Target, a PRD domain-containing protein from Clostridiaceae: MEIYERLDILKMAGQISENTYEQVLRIIDYFNEEHLLQINEENGAMFITHLCIALRRMEQKEAIAGMEEEIYQEIRENSYYSRSKETLTHMEQLLGSTIPPEEKGYLMMHLCVLFEKTSAN

Starting binder, a nanobody: QVQLVESGGGLVQPGGSLRLSCAASGSISSLNIIGWYRQAPGKQRELVAHINGGSFTRYADSVKGRFTISRDNAKNTVYLQMNSLKPEDTAVYYCNEIDNADGRYSFDELRPSGSWGQGTQVTVSS

Predicted complex (target, then binder):
């Protein structure tokens, strides 16, 4: 399954709005242009799906529990922490909104995983 | 729909080591967390360790520092390296996908989502 097919399925299933679909496409383009990173099923399926679910929760104003300190400490110690934090800030600009603190931690983890997977090349 | 097959169990003396394998039978979506569980005789099945699509791992307190979970994406296989084995580690070990529908990564809030396989027996005996 290709990453664009995954995104299409989420939209067709009513899991994301048309606006969210287009926002995620712009984020994929951002990674290609600014990080020379083509997001695909192998490296980015988890990131893209989680981003979609988080954006849906934000649209629905659904709160979730914050991240456990142990996990957050591992994120802060990850080699890609600084890059991921900067990237998340740019994503907020592309989305036109601030990401809630309870979502930022989980998105930071997925960004670290994305960069880990693509930097081993 | 992905089937997971456990292997690598056996009989080992206390202090010994074993490496368990969890092989996937189909295309793995990198959306799921894979966990190792164990069930000792007369006890409930318990989560031992899990790993996401990258380097983030969690462990039960009883195995922390002795067990290491790892993932080989090219082989679609998850491993559990078990060192410093104790008699209380004796159990049937199972792997399963973990439901992560809300996108959180909390040890206590993760639930198995697949069918249970046959498991692999680990026996630690002096």
């Amino acid at each position: 399954m290709e990453i664009y097919e995954r995104l299409d399925i989420l939209k067709m299933a009513g899991q994301i709005s048309e606006n969210t679909y287009e926002q995620v496409l712009r984020i994929i383009d951002y990674f290609n242009e600014e990080h020379l990173l083509q997001i695909n099923e192998e490296n980015g399926a988890m990131f893209i799906t989680h981003l979609c679910i988080a954006l849906r929760r934000m649209e629905q104003k659904e709160a979730i529990a914050g991240m456990e300190e142990e996990i957050y400490q591992e994120i802060r110690e990850n080699s890609y922490y600084s890059r991921s934090k900067e990237t998340l800030t740019h994503m907020e600009q592309l989305l036109g909104s601030t990401i809630p603190p309870e979502e930022k931690g989980y998105l930071m983890m997925h960004l670290c995983v994305l960069f880990e997977k693509t930097s081993a090349n | 729909q992905v089937q997971l097959v456990e292997s690598g169990g056996g009989l080992v003396q206390p202090g010994g080591s074993l490496r368990l394998s969890c092989a996937a039978s189909g295309s793995i979506s990198s959306l799921n967390i894979i966990g190792w569980y164990r069930q000792a005789p007369g006890k409930q099945r318990e989560l031992v360790a899990h790993i996401n699509g990258g380097s983030f791992t969690r462990y039960a307190d009883s195995v922390k520092g002795r067990f290491t979970i790892s993932r080989d994406n090219a082989k679609n296989t998850v491993y559990l390296q078990m060192n410093s084995l104790k008699p209380e580690d004796t159990a049937v070990y199972y792997c399963n996908e973990i439901d992560n529908a809300d996108g959180r990564y909390s040890f206590d809030e993760l639930r198995p989502s697949g069918s249970w396989g046959q498991g692999t027996q680990v026996t630690v005996s002096s």

The site was mostly helical, with a hydrophobic patch around target Ile75, Met109 and Val113 bordered by glutamates. In the binder's CDR2, Phe56 lay on that patch, Arg58 paired with target Glu68, Glu70 and Glu74, and Ser55 hydrogen-bonded to target Glu116. CDR3 reached target Arg57, Ile64 and Tyr106.

All structures and binding outcomes here were computed, not measured. Each round mutated the template, meaning the best binder so far. Numbering is sequential along each chain and follows no antibody scheme.

In round 1, predicted binding after p.Ser30Tyr and p.Leu31Ile was worse than the template's. In CDR1, Ser30 had grazed target Glu41, Glu42, Met46 and Lys117, while Leu31 had no stable partner. The variant could not be placed reliably, leaving the cause unclear, and both mutations were dropped.

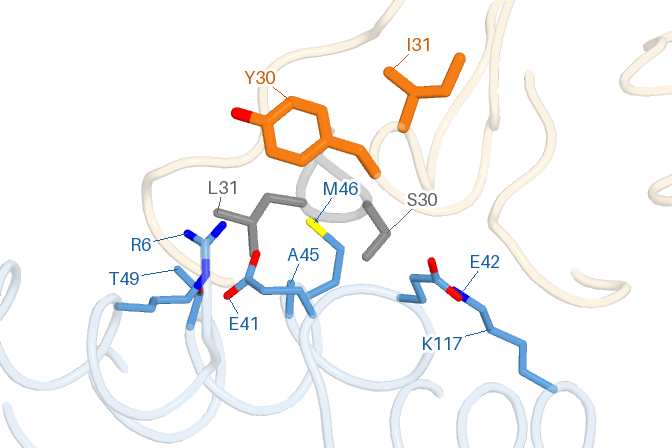
Mutations p.Ser30Tyr and p.Leu31Ile near target Glu42, Met46 and Lys117, with old side chains gray, new ones orange and target residues blue. Throughout, dashed lines are the polar contacts of just the one model drawn; the text follows the consensus of the predictions, so the two can differ.

Carrying p.Arg104Phe, the round 2 binder was predicted to be greatly impaired. Its Arg104 had rested against target Ile64 and Tyr106. No dependable pose emerged, but a rigid ring may have fitted poorly where a flexible chain had lain.

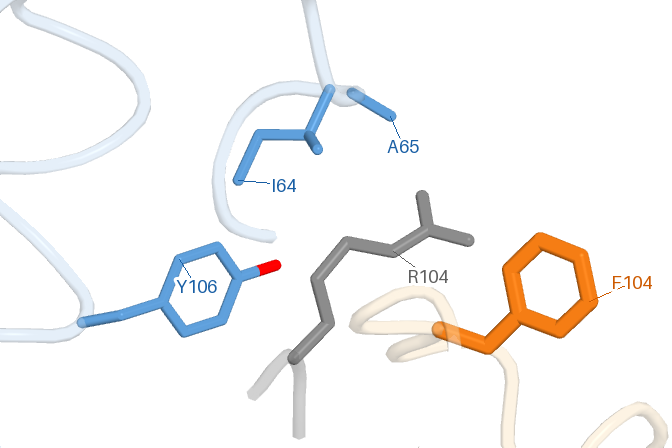
Mutation p.Arg104Phe, overlaid on the template's pose beside target Ile64, Ala65 and Tyr106.

Round 3 flagged p.Asn32Gly, p.Ala101Gly and p.Asp102Pro as far looser in prediction. Binder Asn32 had lacked a steady contact, Ala101 had brushed target Ile53, and the Asp102 backbone had hydrogen-bonded to target Arg57. Glycine and proline might have reshaped CDR3, although the variant's placement was too uncertain to tell.

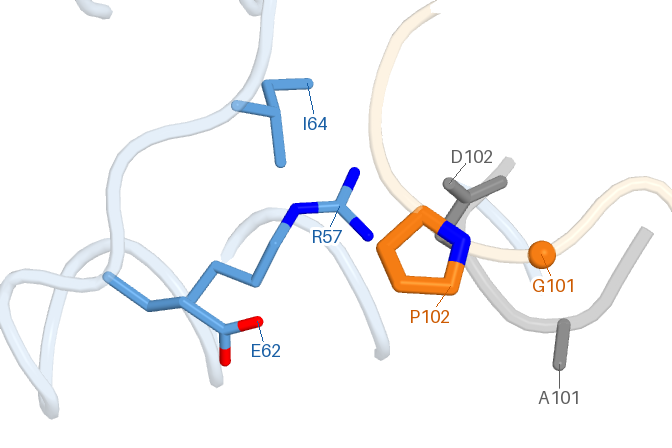
Mutations p.Asp102Pro and p.Ala101Gly, overlaid on the template's pose near target Arg57, Glu62 and Ile64.

In round 4, p.Asn52Tyr gave a predicted affinity gain and entered the template. Binder Asn52 had scarcely reached target Met109 and Val113. Tyrosine packed against both, plus target Met46 and His110, and hydrogen-bonded to the histidine, so its ring plausibly filled underused hydrophobic surface. The link to target Glu116 passed from binder Ser55 to the Gly54 backbone. Binder Ile33 also met target Met46, while Lys64 lost its salt bridge to target Glu70 and Arg104 approached the like-charged target Arg57.

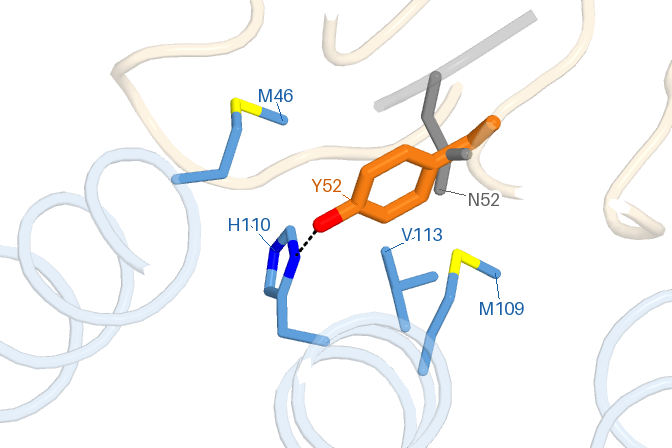
Mutation p.Asn52Tyr among target Met46, Met109, His110 and Val113.

With p.Asn32Arg and p.Phe56Asp in round 5, modelled engagement faded sharply, leaving no trustworthy pose. Binder Asn32 had by then been touching target Met46 and hydrogen-bonding to Lys117, while binder Phe56 covered the hydrophobic patch. A carboxylate on that patch, beside target Glu74, was a likely liability, though the arginine could also have contributed.

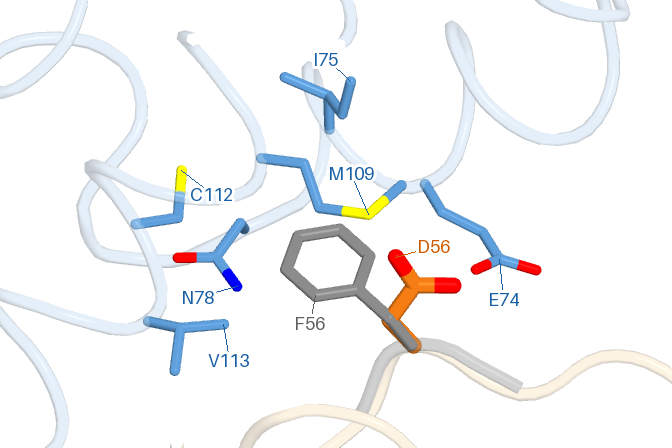
Mutation p.Phe56Asp, overlaid on the template's pose among target Glu74, Ile75, Met109 and Val113.

In round 6, computed binding after p.Asn100Asp and p.Arg104Met was better, and both were carried forward. Binder Asp100 settled against target Met46, which asparagine had only skimmed. Binder Arg104 had contacted target Ile64 and paired with Glu62, but sat near Arg57; methionine lay against target Tyr106 instead. Binder Phe56 lost target Asn78. Relief of charge repulsion may have helped, but neither mutation was tested alone.

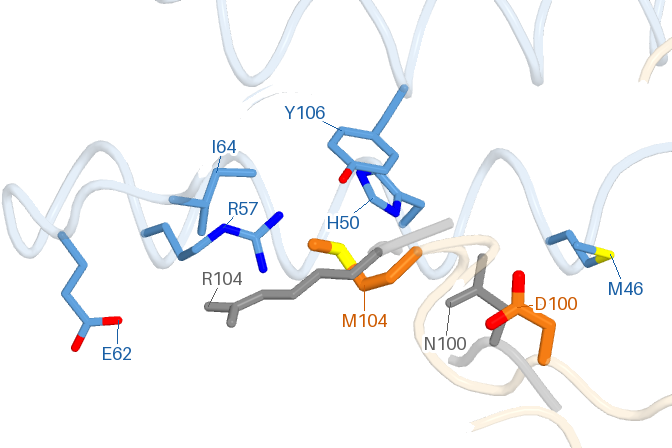
Mutations p.Arg104Met and p.Asn100Asp with target Met46, Arg57, Glu62 and Tyr106.

Carrying p.Ser30Trp, the round 7 binder was impaired in predicted binding. Tryptophan contacted target Glu42, as serine had, and found no new partner. Binder Asp100 lost target Met46, while binder Phe56, Asp102 and Met104 gained target Asn78, Arg57 and Ile64, respectively. These mixed shifts did not clearly explain the decline.

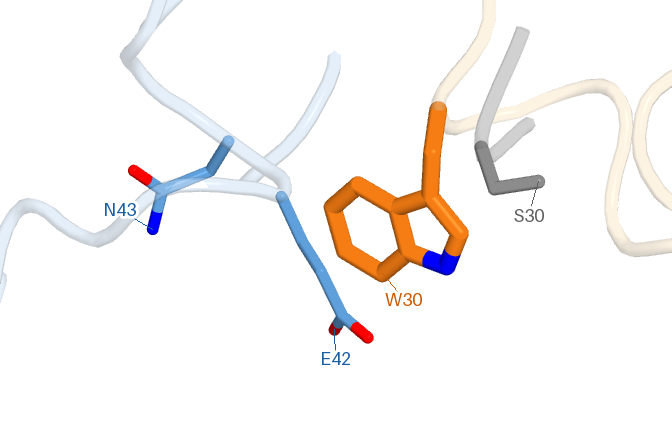
Mutation p.Ser30Trp beside target Glu42 and Asn43.

Round 8 flagged p.Asn32Ser as about level with the template in prediction, and it was not adopted. Serine kept the contact with target Met46 but lost the hydrogen bond to Lys117, while binder Met104 picked up target Ile64. That bond therefore seemed dispensable, or its loss was offset.

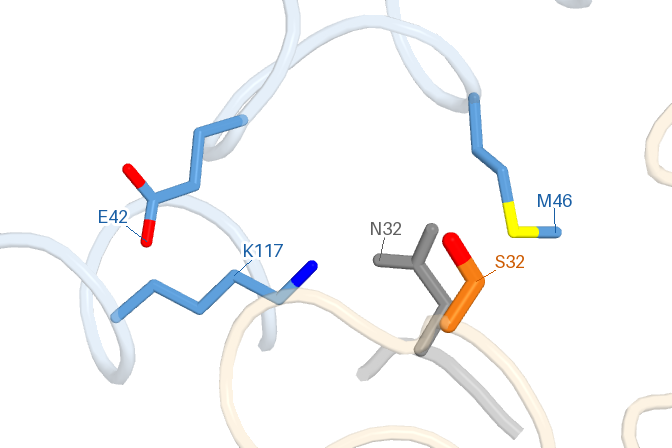
Mutation p.Asn32Ser near target Glu42, Met46 and Lys117.

In round 9, p.Ser29Thr with p.Asp100Asn gave a predicted affinity loss. Binder position 29 traded a glancing contact with target Lys117 for one with Glu42. Binder Asn100 again only skimmed target Met46, although Phe56 regained target Asn78. This agreed with round 6 in suggesting a preference for aspartate, without isolating it.

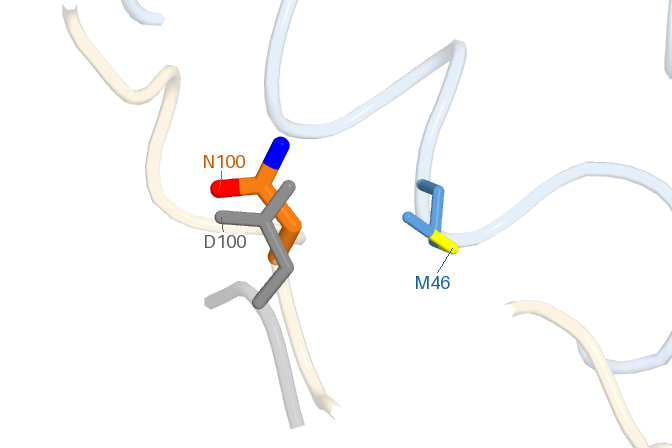
Mutation p.Asp100Asn beside target Met46.

With p.Ser30Val, p.Phe56Tyr and p.Asp102Met in round 10, predicted engagement fell steeply. Binder Ser30 had leaned on target Glu42, Phe56 had covered the patch, and the Asp102 backbone had hydrogen-bonded to target His50. Burying a tyrosine hydroxyl could have been costly, but simultaneous mutations and an unreliable pose left the cause open.

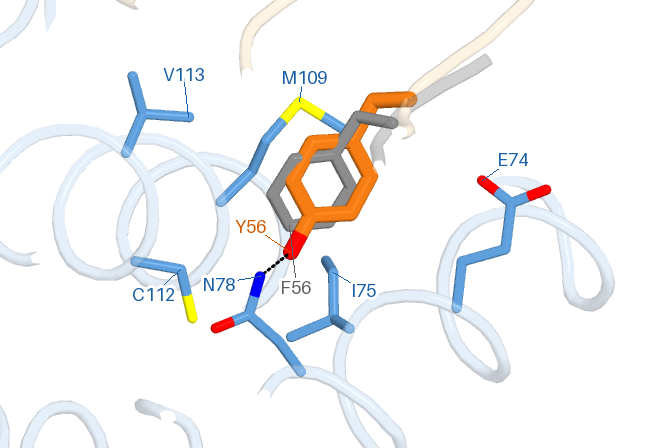
Mutation p.Phe56Tyr among target Glu74, Ile75, Met109, Cys112 and Val113.

In round 11, modelled binding after p.Arg58Leu and p.Gly103Leu was worse than the template's. Binder Leu58 still touched target Ile71 but could not keep the salt bridge to Glu68. The binder's Gly103 backbone had hydrogen-bonded to target His50 and His110, whereas leucine merely grazed His50. Either polar loss could have outweighed binder Phe56's renewed contact with target Asn78.

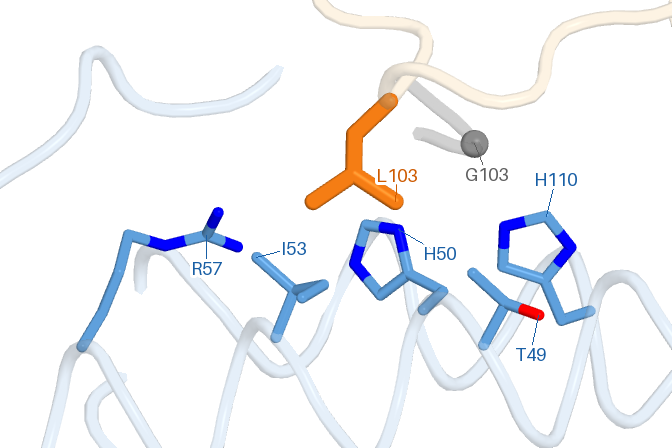
Mutation p.Gly103Leu near target His50, Ile53 and His110.

Carrying p.Tyr52Asp and p.Gly54Leu, the round 12 binder was predicted to be severely impaired and had no credible placement. Aspartate removed the ring that had spanned target Met46, Met109, His110 and Val113, probably a poor exchange on such a nonpolar surface. Leucine may also have disturbed the backbone hydrogen bond from binder position 54 to target Glu116.

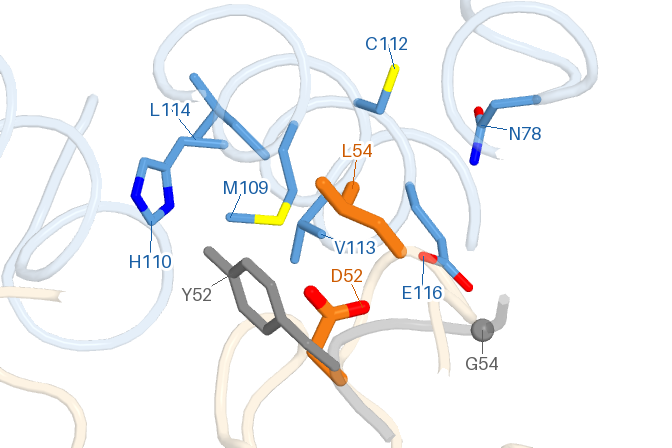
Mutations p.Tyr52Asp and p.Gly54Leu, overlaid on the template's pose near target Met109, His110, Val113 and Glu116.

Round 13 flagged p.Gly54Asn, p.Pro112Ala and p.Ser113Arg as tighter in prediction, and all joined the template. Binder Asn54 retained the backbone hydrogen bond to target Glu116 and added packing against it. Binder positions 112 and 113 had no stable target contact before or after. The added packing offered one explanation, but an indirect effect through CDR3 remained possible.

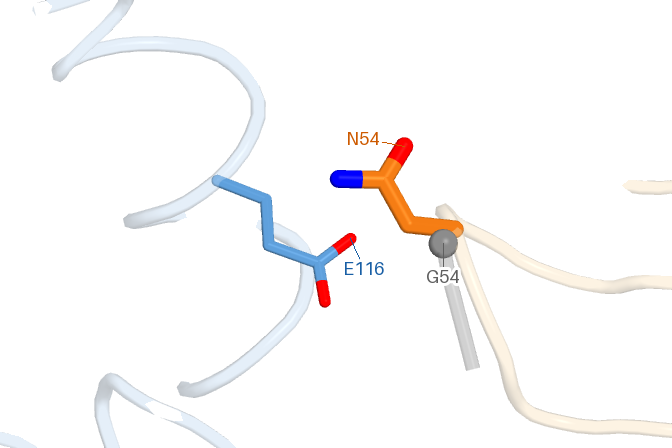
Mutation p.Gly54Asn beside target Glu116.

In round 14, p.Leu31Tyr with p.Asp100Thr gave a large predicted affinity loss. Binder Leu31 had lightly touched target Lys117, and Asp100 had rested on target Met46. The new pose was uncertain, so crowding by the ring or a poor fit of the branched threonine remained conjecture.

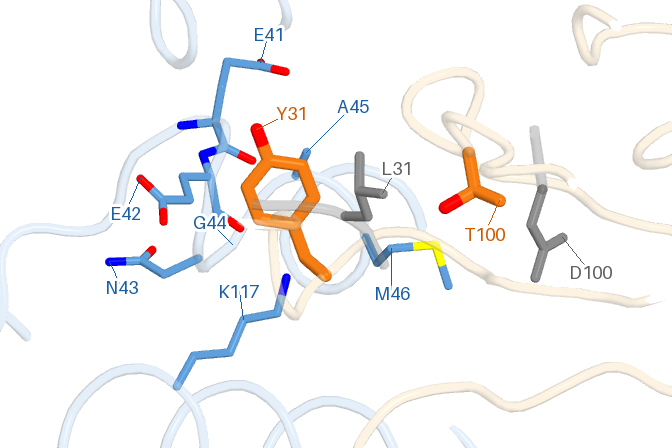
Mutations p.Leu31Tyr and p.Asp100Thr, overlaid on the template's pose near target Glu42, Met46 and Lys117.

With p.Asn32Asp and p.Met104Ser in round 15, modelled engagement faded. Binder Asp32 stayed on target Met46 and replaced the hydrogen bond to Lys117 with a salt bridge. However, binder Ser104 hardly reached target His50 or methionine's former partner, Tyr106. Binder Ser29 also lost its backbone bond to target Lys117, and Ser30 its packing against target Glu42. The new charge pair apparently could not offset those losses.

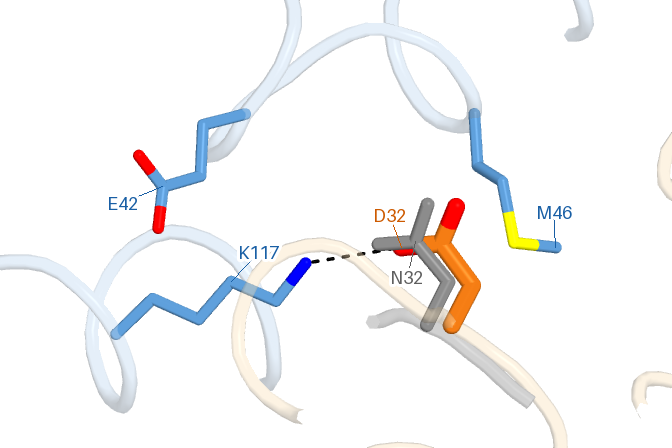
Mutation p.Asn32Asp near target Glu42, Met46 and Lys117.

The best design came from round 13 and carried p.Asn52Tyr, p.Gly54Asn, p.Asn100Asp, p.Arg104Met, p.Pro112Ala and p.Ser113Arg. Its predicted binding was far better than the starting binder's, with moderate confidence in the modelled interface.

Final binder: QVQLVESGGGLVQPGGSLRLSCAASGSISSLNIIGWYRQAPGKQRELVAHIYGNSFTRYADSVKGRFTISRDNAKNTVYLQMNSLKPEDTAVYYCNEIDDADGMYSFDELRARGSWGQGTQVTVSS

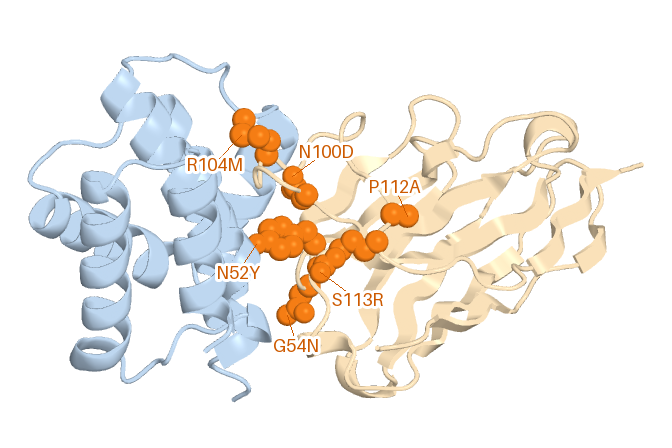
The whole final complex, with the target pale blue, the binder pale orange and side chains that differ from the start as orange spheres.

The predictions favored a binder that covered the target's hydrophobic surface with CDR2 aromatics: Phe56, and Tyr52 with its hydrogen bond to target His110. Only Tyr52 was isolated as an improvement. Around these rings, the preferred design met the acidic border with polar residues, placing binder Arg58 at target Glu68 and binder Asn54 at target Glu116.

In CDR3, the predictions favored Asp100 against target Met46, a small Gly103 whose backbone reached target His50 and His110, and a long, flexible, neutral Met104 against target Tyr106, although these preferences came from combined mutations. In CDR1, they favored a small Ser30 and accepted asparagine or serine at position 32. They disfavored tryptophan at binder position 30 and phenylalanine at 104 individually. Less directly, they argued against acids at 52 or 56, tyrosine at 56, proline at 102, bulk at 103 and a short side chain at 104.